The starting design is an 87-residue, three-helix minibinder against a Bacillaceae protein containing a microcin J25-processing protein McjB C-terminal domain.

Target: MMKYIQIIYETLLVNYYLKKYEFGYITELYGSKYGQLNQEGDMEKEKLTRLLNKIDKVCFWFFGNAQCLHRSLIGFKLVRKWGLPAELVIGVKKFPFGSHAWLEHDGSVVNDIQTVKESYIEVLRIGGQK

Starting binder: NEDDYKKRLRRRLYLHMQFQFLLKGKSSKLRQYIQRLFQELFDLDEEYERLLAQGKDSKKAEEVLERINEIVDELARLVDALKAARQ

Co-folded model of the target and the binder:
């Protein structure tokens, strides 16, 4: 369904944006462009998992381990274009201070371990209902 | 003020994420220094909220806010320096 070539293109594009622009601008841009895609897709959970795993593989190839933001931005865009209303969530943790980004769909974390919701204080949610 | 606290956390988050990108390939000492600045900033943000909630000594709240601003200014200078070094 989703080809690695498209994921590679999106990875390079996100990396270019992150070099050129502030993070806040990029999250607002993605939210405004792709957060409006509300149609329920007919994507099975297994297909969603395969897409997110492909994204993880490509991001690991380019960047190694430190890329939760790349994975989540790329995933947010592509899953939304496939018609699932995924939400991009970014949170902070008190000690040691840290930040983390992940995707949620239907109340569940889909591109990370479920405990990230418990470990981080949610600060930003993009693509959700008001 | 929950809205104001969330807005400050969002600004801290954006800045921290920008540093994660800018510090790629930089020394461990610089990364640790910036991490300590963020930790202090977060602790000060919480202390400021506690002081406002208590409604007490506005002079202490002003001192905490002044320290917050000093750290934010230092982080801003570091961002500019790191961006300039990339060119």
């Amino acid at each position: 369904m989703m080809k690695y070539i498209q994921i590679i293109y999106e990875t390079l594009l996100v990396n270019y944006y992150l070099k050129k622009y502030e993070f806040g601008y990029i999250t607002e841009l993605y939210g405004s462009k792709y957060g409006q895609l509300n149609q329920e897709g007919d994507m099975e959970k297994e297909k969603l998992t395969r897409l997110l795993n492909k994204i993880d593989k490509v991001c690991f190839w380019f960047f190694g381990n430190a890329q939760c933001l790349h994975r989540s931005l790329i995933g947010f865009k592509l899953v939304r274009k496939w018609g699932l209303p995924a939400e991009l969530v970014i949170g902070v943790k008190k000690f040691p201070f840290g930040s983390h980004a992940w995707l949620e769909h239907d109340g569940s974390v889909v591109n990370d371990i479920q405990t990230v919701k418990e470990s981080y204080i949610e600060v930003l949610r993009i693509g959700g209902q008001k | 003020n929950e809205d104001d606290y969330k807005k400050r956390l969002r600004r801290r988050l954006y800045l921290h994420m920008q540093f994660q990108f800018l510090l790629k390939g930089k020394s461990s000492k610089l990364r640790q220094y910036i991490q300590r600045l963020f930790q202090e900033l977060f602790d000060l943000d919480e202390e400021y909220e506690r002081l406002l909630a208590q409604g007490k000594d506005s002079k202490k709240a002003e001192e905490v806010l002044e320290r917050i601003n000093e750290i934010v200014d230092e982080l801003a200078r570091l961002v500019d320096a790191l961006k300039a070094a990339r060119q």

The binder's first helix lies across target strand residues I90, V92, S99 and V123 and reaches the helical residues L18, K19 and F23. Its second helix meets the target's K94–F97 loop, while the third adds a hydrogen bond to the backbone of target K19.

All structures and binding changes here are computed, with none measured in the lab. Each mutant alters the template, meaning the best binder so far.

Q: Binder M17 rests against target F23 and S99. What does M17F do?

A: Predicted binding is unchanged. The ring keeps both partners and reaches target C68, L69, I90 and H100, but the wider contact brings no clear gain. Methionine stays.

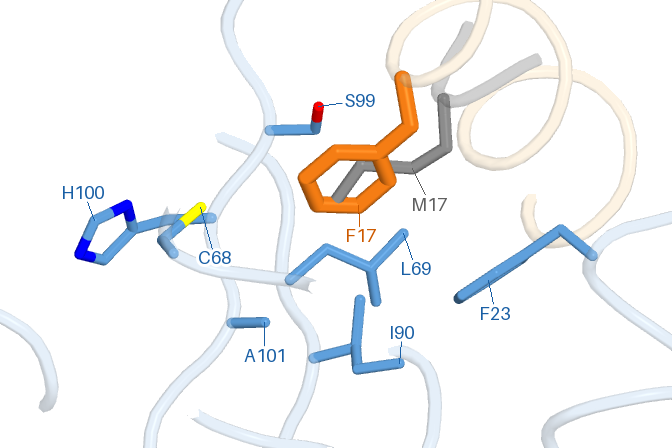
M17F near target F23, L69, I90 and S99, with the old side chain gray, the new one orange and target residues blue. These views use one predicted model apiece and draw its polar contacts as dashes; the text follows the consensus of the predictions, so the two can differ.

Q: Binder Y14 lies on target F23 and G24. How does Y14L fare?

A: It leaves predicted binding unchanged. Leucine lets go of G24 but still covers F23, which may be enough. The template keeps tyrosine.

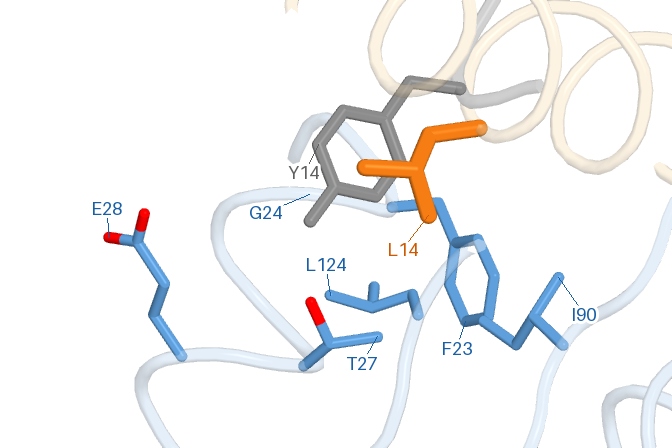
Y14L beside target F23, G24 and T27.

Q: Binder Q39 hydrogen-bonds to the backbone of target K94 and F97 and touches F95. What happens with Q39A?

A: Predicted binding holds steady. Alanine makes no lasting target contact, so those hydrogen bonds seem dispensable. The mutation is not kept.

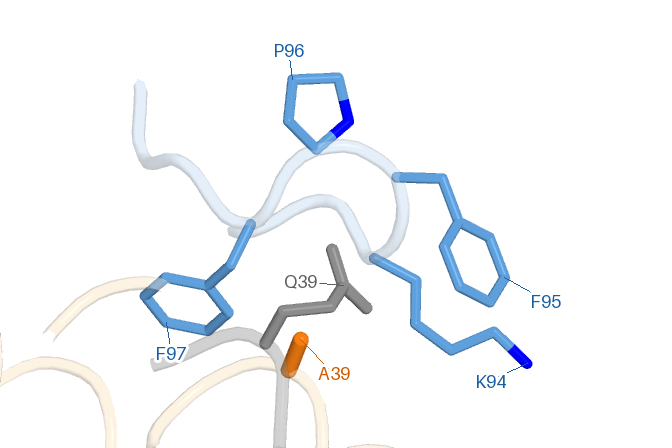
Q39A by the target's K94–F97 loop.

Q: Binder R10 leans on target V123. What about R10W?

A: Predicted binding is reduced, and R10 stays. The mutant cannot be placed reliably on the target, so no contacts are available to explain the loss.

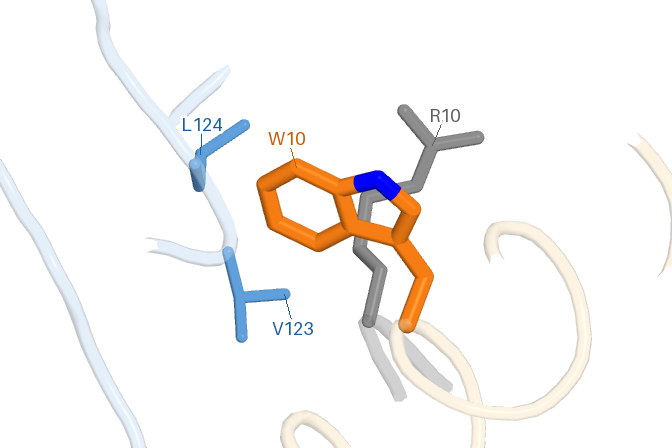
R10W laid onto the earlier pose, near target V123 and L124.

Q: In the second helix, binder F42 presses against target K94 and F97. What comes of F42D?

A: Predicted binding is greatly improved, and this becomes the template. Aspartate only grazes target F95, P96 and F97, but the binder shifts, bringing its L9 against target V92 and K94 and its Y5 against target I121. Removing the ring may let the helices settle into a better position.

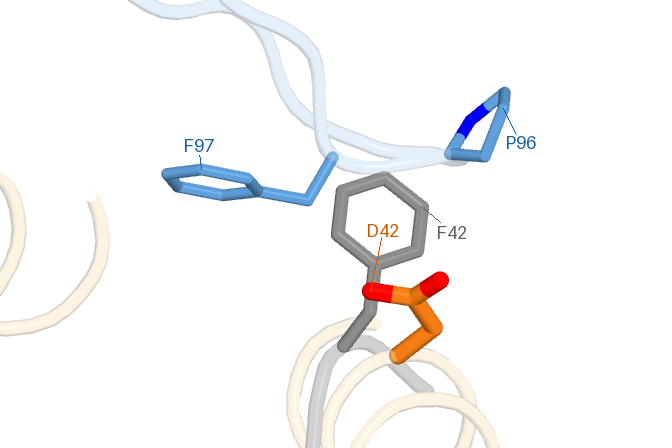
F42D near target P96 and F97, with the old binder laid onto the new pose.

Q: In this pose, binder E49 forms a salt bridge with target K94 and touches F95. Where does E49W lead?

A: To improved predicted binding, so it is carried forward. Tryptophan has no stable target contact itself. However, binder D42 now meets target K94 and hydrogen-bonds to the F95 backbone, and binder F38 touches target F97. The benefit looks indirect, perhaps from reseating the second helix along the loop.

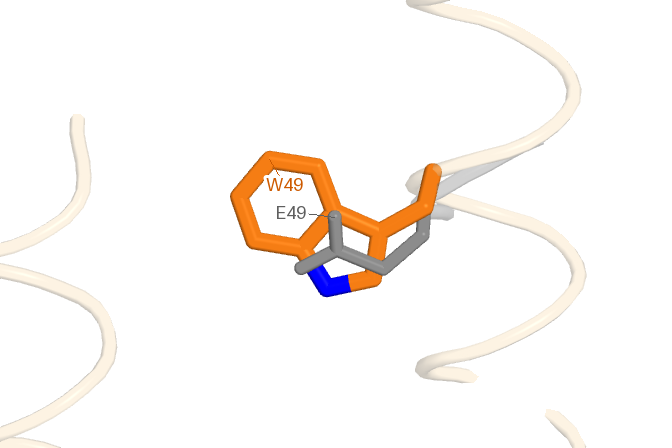
E49W, with the old binder laid onto the new pose and no target residue near enough to draw.

Q: Binder L13 sits among target F23, I90, V92 and V123. What is the effect of L13A?

A: Predicted binding is improved, and alanine joins the template. It only brushes the target, but binder Y14 now reaches target T27 and I90, and binder R10 reaches target L124. A smaller side chain probably lets the helix lie closer.

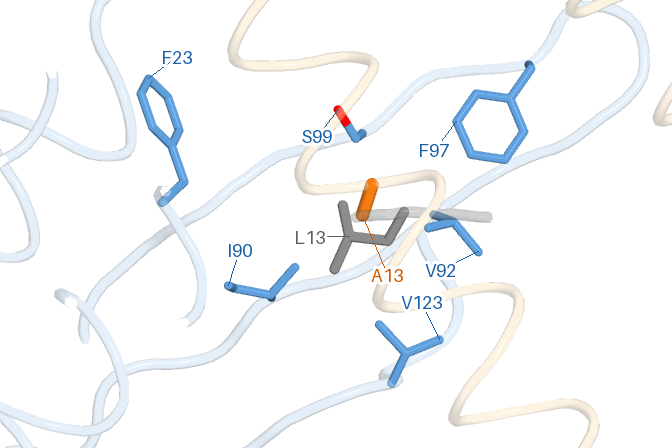
L13A facing target I90, V92, S99 and V123.

Q: Binder D42 now touches target K94, F95 and F97, hydrogen-bonding to the backbone of the latter two. How does D42Y do?

A: Predicted binding is reduced, so aspartate remains. Tyrosine touches only K94, and the salt bridge from binder D45 to that lysine disappears. With phenylalanine also faring worse than aspartate, this spot appears to suit a short polar group better than a ring.

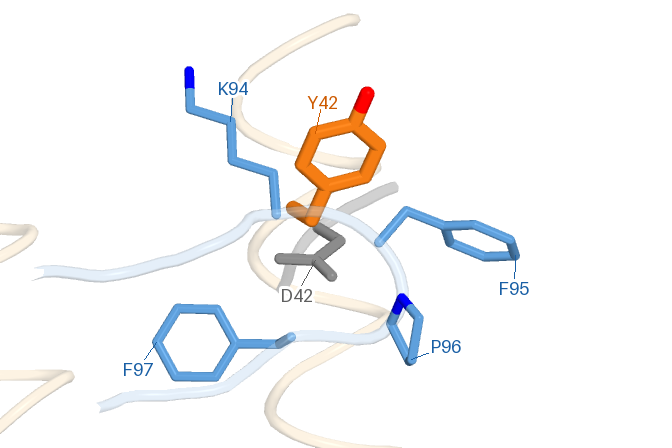
D42Y against target K94, F95, P96 and F97.

Q: Binder K6 just skims target E122 and V123. What follows from K6R?

A: No real change in predicted binding. Arginine adds a salt bridge to E122 and hydrogen bonds to both backbones, but water may compete for such polar contacts. Lysine is retained.

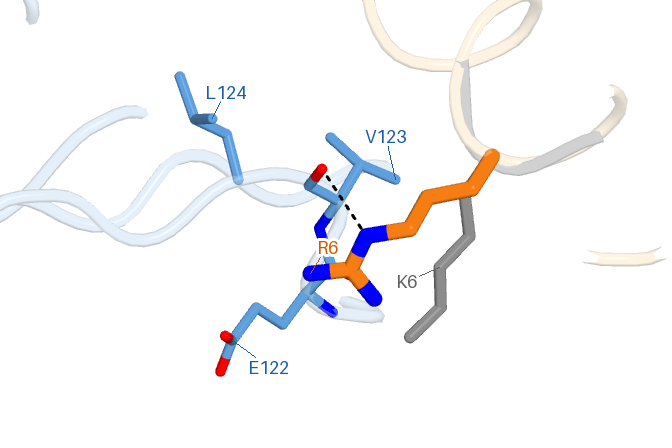
K6R alongside target E122, V123 and L124.

Q: Binder F21 contacts target K19, F63, Q67 and H70. What does F21Q do?

A: Predicted binding stays level, although glutamine makes only faint contact with target F23, Q67 and H70. The ring apparently contributes little, but remains in the template.

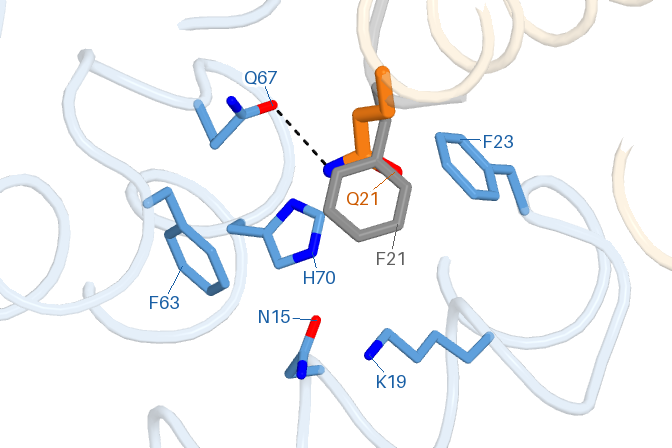
F21Q among target K19, F23, F63, Q67 and H70.

Q: Binder Y14 now spans target F23, G24, T27 and I90. How does Y14L fare on this template?

A: Again, predicted binding is unchanged, and tyrosine stays. Leucine keeps only F23 and G24, suggesting that hydrophobic cover there is sufficient.

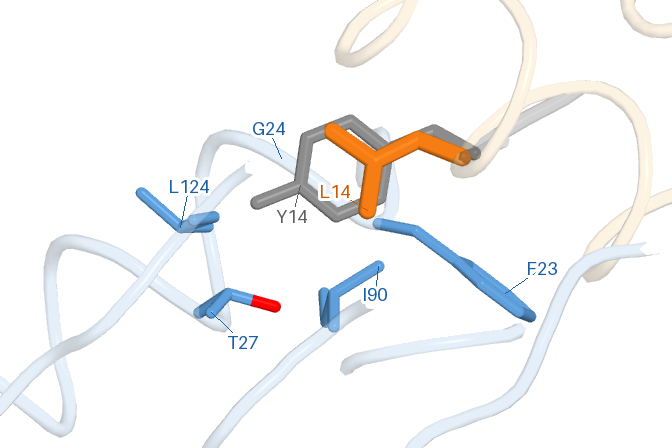
Y14L near target F23, G24, T27 and I90.

Q: Binder M17 now touches target F23, L69, I90 and S99. What does M17F do in this setting?

A: It makes no appreciable difference to predicted binding and is set aside. The ring adds target C68 and H100, but this hydrophobic patch seems equally well served by either side chain.

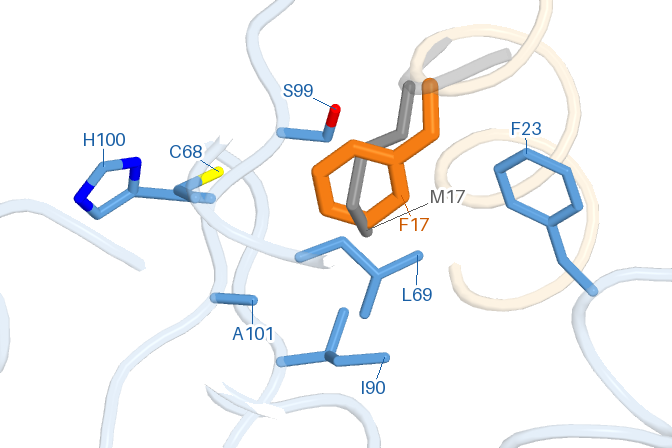
M17F among target F23, C68, L69, I90, S99 and H100.

Q: Binder F21 still lies against target K19, F63, Q67 and H70. What happens with F21W?

A: Predicted binding is unchanged, and the template stands. Tryptophan trades F63 and H70 for target L18 and F23. Taken with the glutamine mutant, this points to a tolerant position.

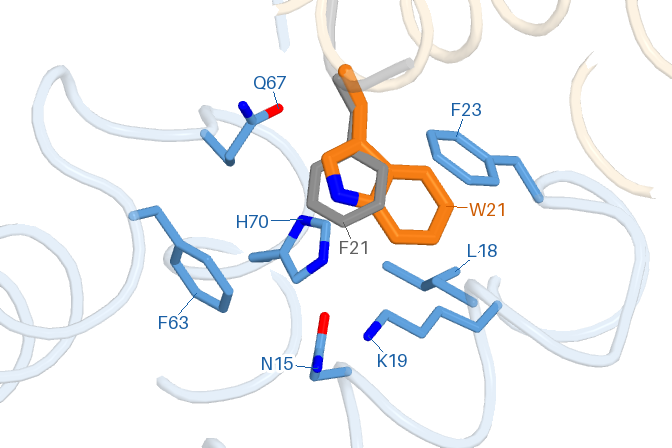
F21W near target L18, K19, F23 and Q67.

Q: Binder R10 lies along target V123 and L124 and hydrogen-bonds to the V123 backbone. What is the result of R10D?

A: Predicted binding is sharply reduced, and arginine stays. Aspartate hardly reaches the strand, while binder L9 loses target V92 and binder Y14 loses target G24 and T27. Since tryptophan also did worse, the site likely favors arginine's long, flexible chain with hydrogen-bond donors at its tip.

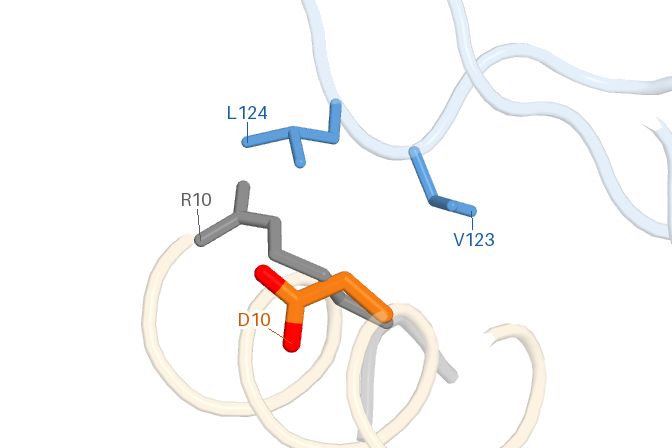
R10D next to target V123 and L124.

Q: Binder R12 rests on target F97, close to the like charge of target K94. How does R12D turn out?

A: Predicted binding is greatly reduced, so R12 is kept. Aspartate still touches F97, but binder D42 loses its hydrogen bonds to the target's F95 and F97 backbone and forms a salt bridge with K94 instead. Arginine may help hold the loop contacts in place, whereas another acid could disturb them.

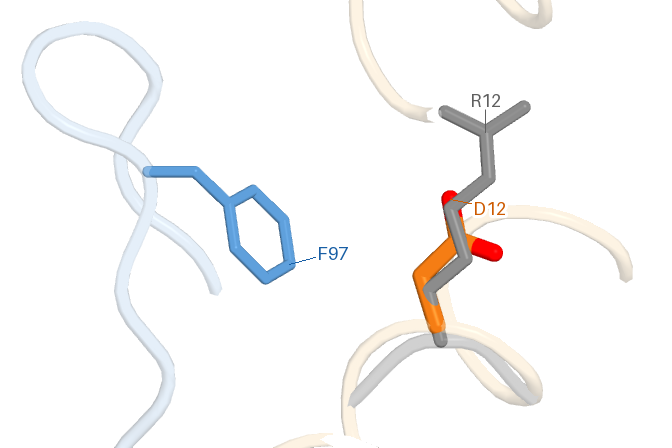
R12D beside target F97.

Q: Binder D43 sits at the fringe of target F95. What does D43E change?

A: Predicted binding is unaffected. Glutamate is just as marginal a contact, so its extra length seems to offer nothing. The template keeps aspartate.

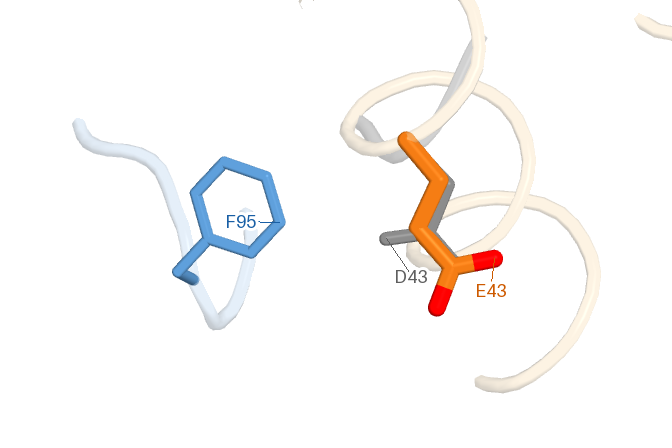
D43E near target F95.

The best design overall is F42D+E49W+L13A, with a confidently modelled interface and predicted binding greatly improved over the start.

Final binder: NEDDYKKRLRRRAYLHMQFQFLLKGKSSKLRQYIQRLFQELDDLDEEYWRLLAQGKDSKKAEEVLERINEIVDELARLVDALKAARQ

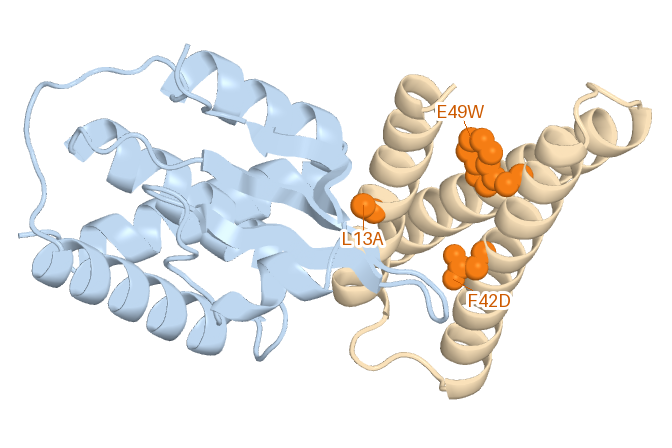
The whole final complex, with the target pale blue, the binder pale orange and side chains that differ from the start as orange spheres.

For this target, the predictions favor a first helix lying close across the strands, with small alanine at binder position 13 and arginine at 10 reaching target V123 and L124. Binder L9 covers target V92 and V123, and binder H16 hydrogen-bonds to target S99, though neither was varied. Either hydrophobic side chain tried at 14 or 17 serves against target F23, and position 21 is permissive.

At the target's K94–F97 loop, the predictions favor R12 against F97 and a short aspartate at 42 bonding to the backbone. They also prefer tryptophan to glutamate at 49, apparently for indirect reasons. They argue against aromatic rings at 42, leucine at 13, tryptophan at 10, and aspartate at 10 or 12.